Designing a minibinder against a glutathione S-transferase from Ornithinimicrobiaceae

A tryptophan on a beta strand was the most distinctive residue of the site on this target, a glutathione S-transferase from Ornithinimicrobiaceae. Near its broad indole ring lay several charged residues and a helical patch of small, mostly nonpolar ones.

Target sequence: MSADGPRPVWHLADRARWEEALTSGSYERSTRGATLAEVGFVHAAYPEQLPGVVAAHYVRETGELVVLEIDVARLGEATPVRVEPGDPDDPEGEHYPHLYGPVPVEAVVRTRPARVERGWLDLGGWEPGPGA

Starting binder, 77 residues: MRDVTLDFDPDREAYFSEVSVSPELSDAEIEAIAQRVVDALEELGFDAVAYRDREGSFTVAAVRGPLDSDTLTIPLR

Predicted structure:
Amino acid sequence: MSADGPRPVWHLADRARWEEALTSGSYERSTRGATLAEVGFVHAAYPEQLPGVVAAHYVRETGELVVLEIDVARLGEATPVRVEPGDPDDPEGEHYPHLYGPVPVEAVVRTRPARVERGWLDLGGWEPGPGA
Amino acid sequence: MRDVTLDFDPDREAYFSEVSVSPELSDAEIEAIAQRVVDALEELGFDAVAYRDREGSFTVAAVRGPLDSDTLTIPLR
């Protein structure tokens, strides 16, 4: 059963918040400018879930974003991962990985630039992250 | 101009299409077509995004709208 390793997860970060995390060593934001302290967890998604997340939450975003690919095994006891409904009022809805704690930058193995403009999601190429 | 048809994916609770584009179109022209599709989906009550992950096509996703059909058809005129 536990022979399957955890799947990598993606988080769509403001570039500025990611750059702050590179300086501090820890990423502590949730979604859309909310902090980990305000929400209680970092919203994440499996790779195939990213377009739906962008459609639901980011179509009006104007800033530079970064997709963070997070190796869940590197989060440690400080950040439990729970796979839960994205909308708690819809328990039968789509489930997403929620990261209940900070993300050390060494857990981020790859990043790619992202931008949304009028419903167009522009993704750049993958770059090594601090955990690469 | 062709219609774009999105199919419902129950695993993601979303409608998706991969839309083929002529190789003669510029990136700006492709984005404009995608924008028209996104705008039409929003008029139908969806949140929508389009993106290109490979040459020759773009993908459209539509979520959080009426889920009562197996397909959506967006006429492009």

None of these binders was made or tested, so all structures and binding effects are predictions.

In the starting design, the binder's third strand paired with the target, the backbone of its Ala50 hydrogen bonding to target Gly119 and Leu121. The binder's first helix rested against target Trp120. Each variant carried changes to the binder and was compared with the reference, the best design up to that point.

Changing glutamine 35 to phenylalanine and alanine 50 to tyrosine had a strongly negative predicted effect. Binder Gln35, in the first helix, had hydrogen bonded to the backbone of target Arg118, which a phenylalanine side chain cannot do, and tyrosine may have crowded the paired strands. No reliable binding mode emerged to separate these possibilities.

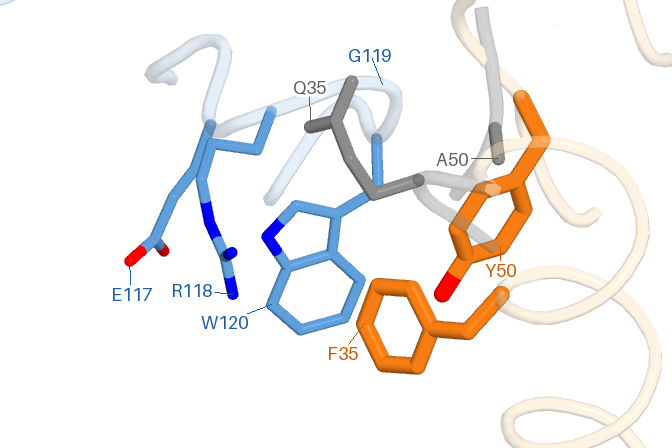
Alanine 50 to tyrosine and glutamine 35 to phenylalanine, with old side chains gray, new ones orange, and target Glu117, Arg118, Gly119 and Trp120 blue. In every panel, a dashed line is a polar contact in that particular model; only those that persist from model to model count as bonds in the text.

With valine 49 to glutamine, predicted binding was greatly reduced. From the third strand, binder Val49 had nestled among target Pro51, Val54, Ala55, Gly119 and Leu121. The variant could not be placed with confidence, probably because this nonpolar patch offered a buried amide few hydrogen bonding partners.

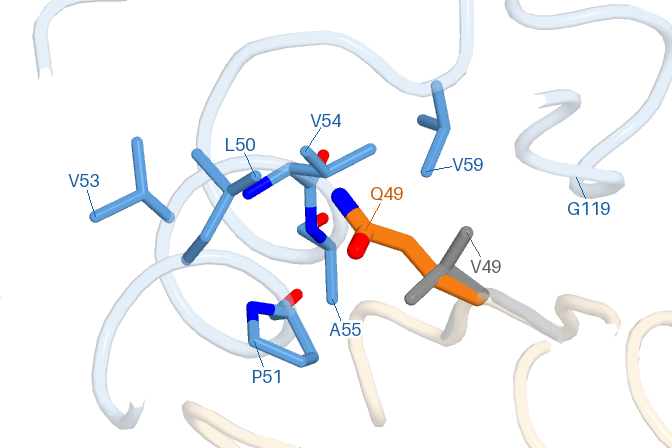
Valine 49 to glutamine, overlaid on the earlier pose, near target Pro51, Val54 and Ala55.

Glutamate 31 to arginine improved the modelled interface, and this variant became the reference. The helix residue kept its contact with target Trp120 and gained a salt bridge to target Glu117, which apparently outweighed having the positive target Arg118 nearby.

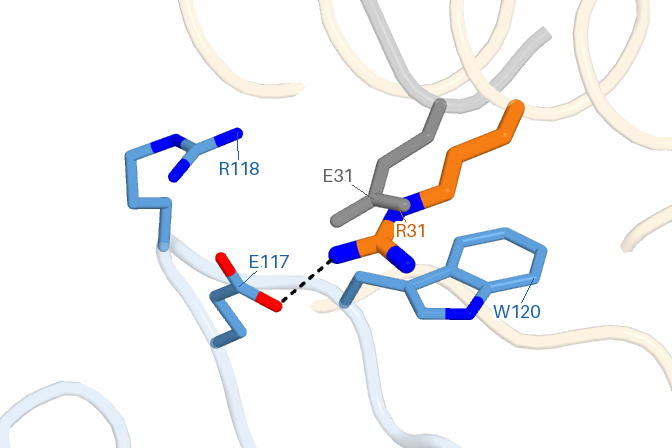
Glutamate 31 to arginine, with target Glu117, Arg118 and Trp120.

Alanine 50 to threonine was strongly disfavored by the calculation. The strand pairing and the contact with target Trp120 survived, and threonine even added a hydrogen bond to the backbone of target Gly119. The contacts thus did not explain the loss, although a branched side chain may have fitted poorly beside the indole.

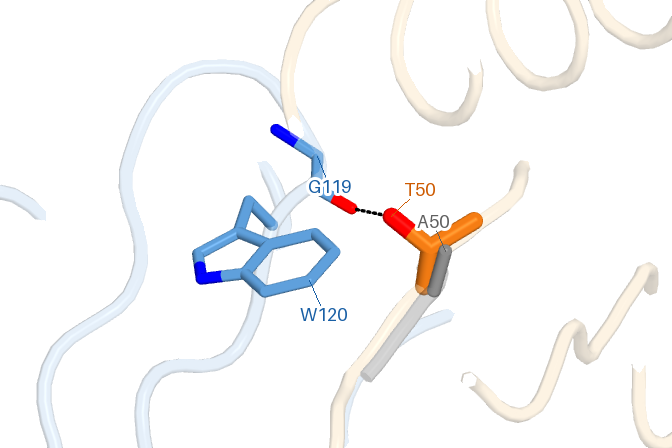
Alanine 50 to threonine, beside target Gly119 and Trp120.

Tyrosine 51 to arginine left predicted binding essentially unchanged, and the reference stayed. Both side chains reached from the third strand to target Pro51, Leu121 and Leu123, suggesting that arginine's hydrocarbon stem could stand in for the ring.

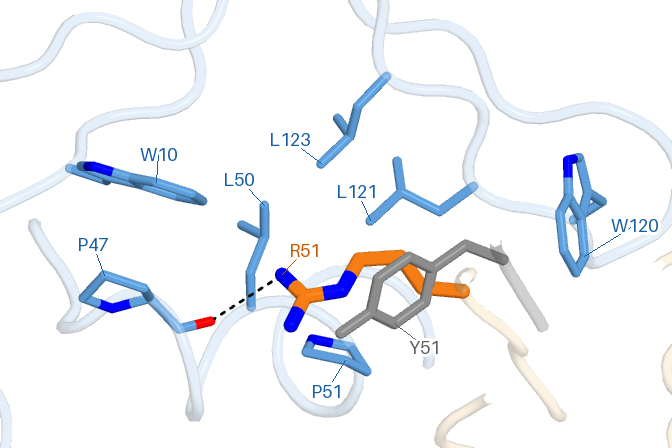
Tyrosine 51 to arginine, near target Pro51, Leu121 and Leu123.

The variant combining phenylalanine 16 to leucine with arginine 31 to tryptophan was predicted to bind far worse. Binder Phe16, on the second strand, had only grazed target Pro51, whereas binder Arg31 had engaged target Glu117 and Trp120. A second bulky indole may have been hard to accommodate, but without a dependable structure the cause remained open.

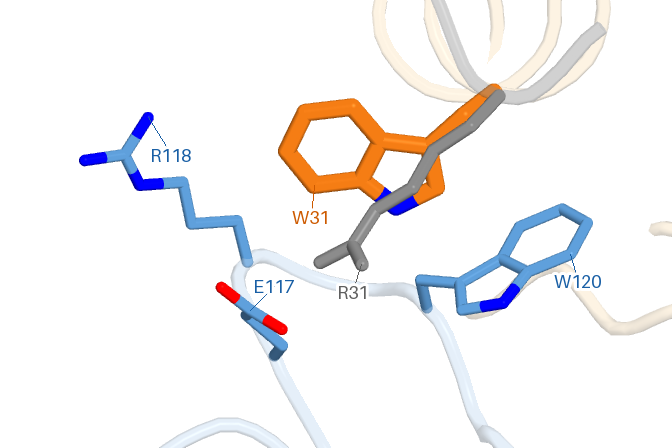
Arginine 31 to tryptophan, with target Glu117, Arg118 and Trp120.

Aspartate 11 to serine with arginine 31 to methionine had a roughly neutral predicted effect and was not kept. Binder loop residue 11 lost a marginal contact with target Glu94. Methionine gave up the salt bridge but still lay against target Trp120, and binder Val38 met target Gly119, so nonpolar packing may have compensated.

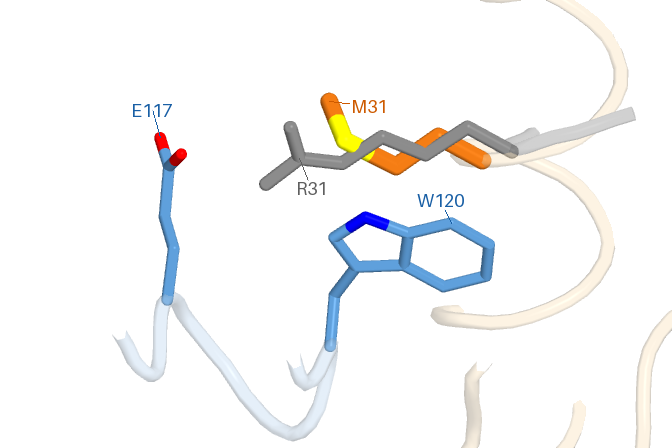
Arginine 31 to methionine, with target Glu117 and Trp120.

On changing alanine 34 to methionine and valine 49 to tryptophan, the modelled interface deteriorated sharply. Binder Ala34 had faced target Trp120 from the helix, and binder Val49 had occupied the nonpolar patch. No credible complex resulted, perhaps because one or both larger side chains lacked room.

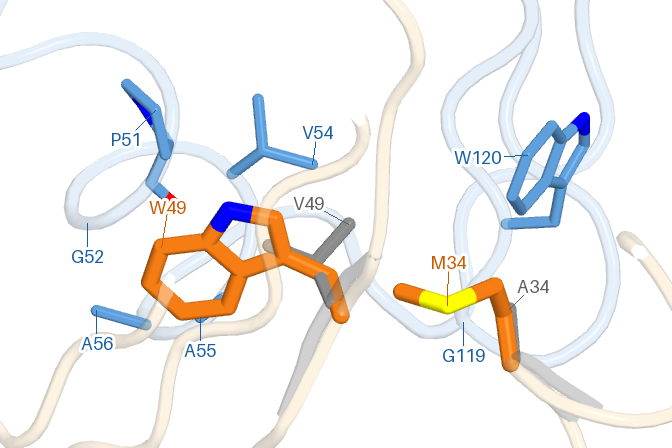
Valine 49 to tryptophan and alanine 34 to methionine, overlaid on the earlier pose, near target Pro51, Ala55 and Trp120.

Aspartate 47 to asparagine with alanine 50 to isoleucine greatly reduced predicted binding. On the binder's third strand, Asn47 turned a faint contact with target Ala55 into a hydrogen bond to its backbone, and Ile50 preserved the strand pairing. However, binder Arg31 lost its salt bridge and binder Gln35 its hydrogen bond, as though added bulk had nudged the helix.

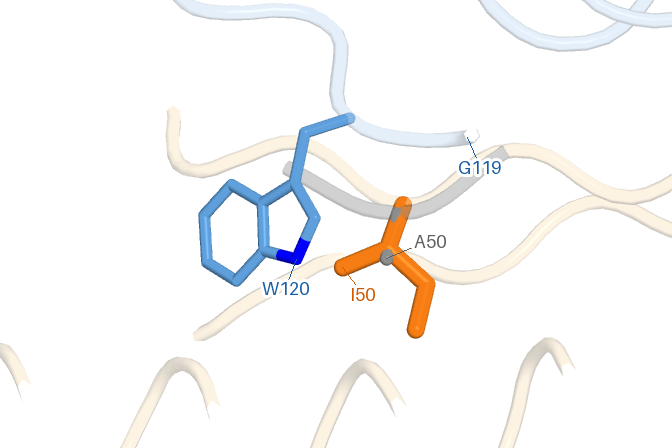
Alanine 50 to isoleucine, beside target Gly119 and Trp120.

For arginine 31 to valine together with alanine 50 to leucine, the predicted effect was strongly negative, and the binder's placement became uncertain. Valine could not bridge to target Glu117, but since the methionine variant had managed without that bridge, leucine crowding target Trp120 seemed the likelier cause.

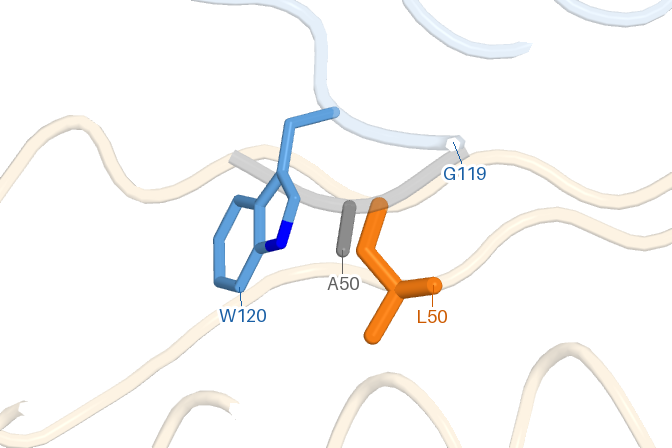
Alanine 50 to leucine, beside target Gly119 and Trp120.

Arginine 12 to lysine with alanine 14 to proline was strongly favored by the calculation, and both loop changes entered the reference. Binder residue 12 gave up its contacts with target Glu48 and Glu94, while Pro14 settled against target Gly52 and Glu94, where alanine had made no lasting contact. Binder Phe16 now pressed on target Pro51, and binder Gln35 reached target Trp120 and the backbone of Glu117. Proline may have stiffened the loop in a fitting shape, though neither change was examined alone.

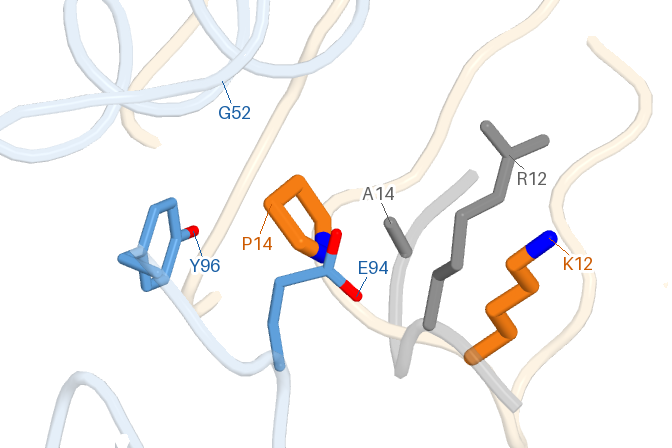
Arginine 12 to lysine and alanine 14 to proline, with the old binder overlaid on the new pose, near target Gly52, Glu94 and Tyr96.

With aspartate 47 to phenylalanine and phenylalanine 58 to threonine, the design was predicted to bind much worse. Binder Asp47 had by now come to lie against target Val59 and form a salt bridge with target Arg60, whereas phenylalanine only skimmed the surface. Binder Thr58, on the fourth strand, met target Trp120 more firmly than its predecessor, but removing a ring may have loosened the binder's own packing.

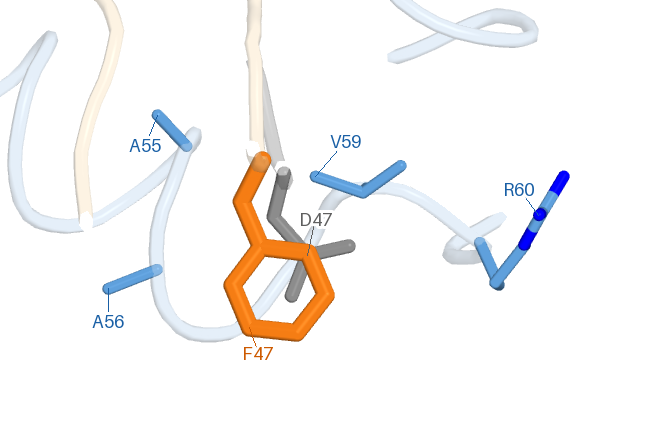
Aspartate 47 to phenylalanine, near target Ala55, Val59 and Arg60.

Returning arginine 31 to glutamate left predicted binding about the same, so arginine remained. The salt bridges to target Glu117 and Arg60 disappeared, while glutamate stayed against target Trp120 and binder Phe58 joined it there. Arginine's earlier advantage therefore seemed to depend on the rest of the design.

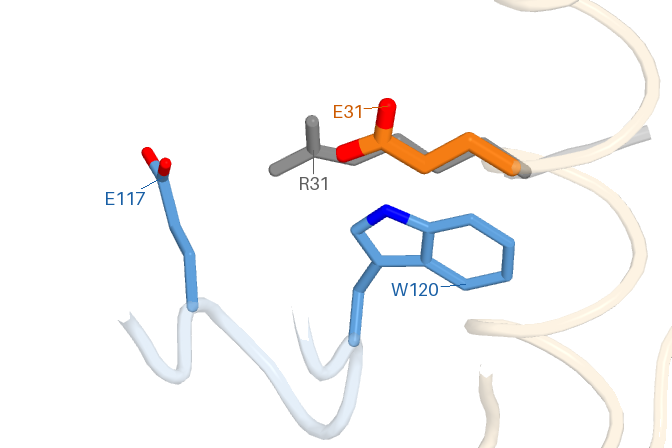
Arginine 31 to glutamate, with target Glu117 and Trp120.

Alanine 50 to isoleucine with arginine 52 to lysine was disfavored by the calculation. The strands still paired, but binder loop residue 52 largely withdrew from target Trp120. Binder Gln35 lost its contacts with target Glu117 and Trp120, and binder Arg31 switched from target Glu117 to Asp122, suggesting rearrangement around the indole.

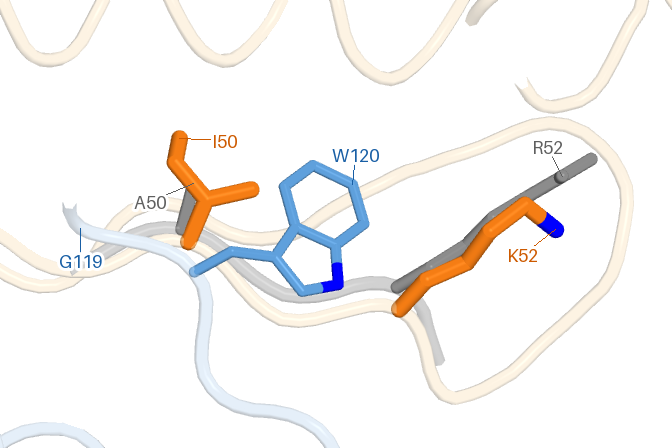
Alanine 50 to isoleucine and arginine 52 to lysine, beside target Gly119 and Trp120.

Phenylalanine 16 to alanine with aspartate 47 to methionine reduced predicted binding. Alanine no longer reached target Pro51, and methionine kept the contact with target Val59 but could not pair with target Arg60. Either loss may have mattered, and a new salt bridge from binder Asp53 to target Arg112 apparently did not compensate.

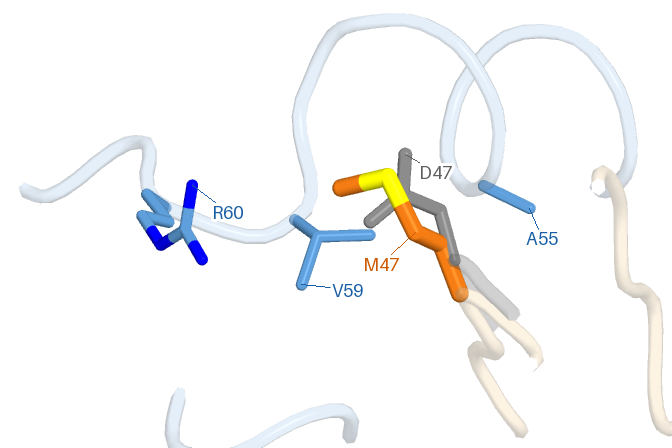
Aspartate 47 to methionine, near target Ala55, Val59 and Arg60.

Aspartate 3 to glutamate with alanine 34 to glycine had a positive predicted effect, and both were kept. Binder residue 3, on the first strand, made no lasting target contact in either form. Binder Gly34 only brushed target Trp120, but binder Ile30 now lay against that residue, and binder Arg31 hydrogen bonded to it through its own backbone while trading target Glu117 for Asp122. Removing a methyl group may have let the helix settle around the indole, though that change was not isolated.

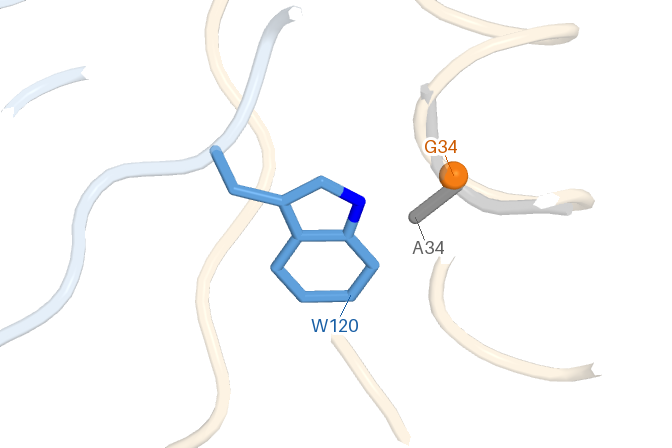
Alanine 34 to glycine, beside target Trp120.

This last variant was the best overall and was predicted to bind far better than the start, from which it differed by Glu3, Lys12, Pro14, Arg31 and Gly34.

Final binder: MREVTLDFDPDKEPYFSEVSVSPELSDAEIRAIGQRVVDALEELGFDAVAYRDREGSFTVAAVRGPLDSDTLTIPLR

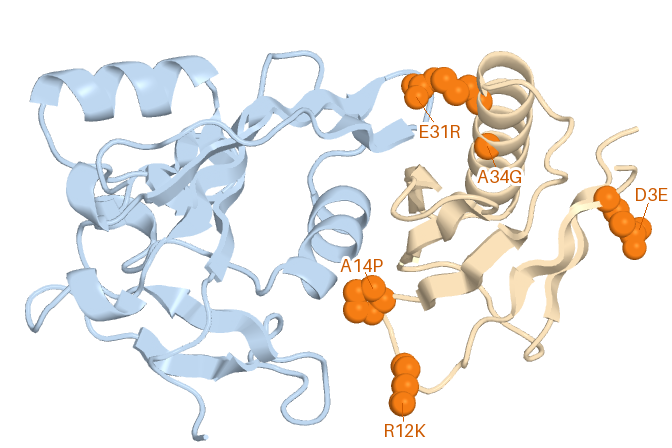
The final complex, with the target pale blue, the binder pale orange and side chains differing from the start as orange spheres.

The predictions favored a binder that paired its third strand with target Gly119 and Leu121 and surrounded target Trp120 with binder Ile30, Arg31, Val49, Ala50, Arg52 and Phe58. Binder position 50 did best with alanine, 49 with compact nonpolar valine, and 34 with a very small residue. Position 31 accepted long flexible side chains of differing charge, and 51 took tyrosine or arginine.

Along the target's helical patch, the favored design used binder Pro14, introduced alongside Lys12, and the nonpolar Phe16, Ala61 and Val63. Binder Arg64 hydrogen bonded to the backbone of target Ala56, and acidic binder Asp47 faced target Arg60. The calculation disfavored every variant that enlarged binder Ala50, made Val49 polar or bulky, or replaced Asp47, although only threonine 50 and glutamine 49 were assessed as lone changes.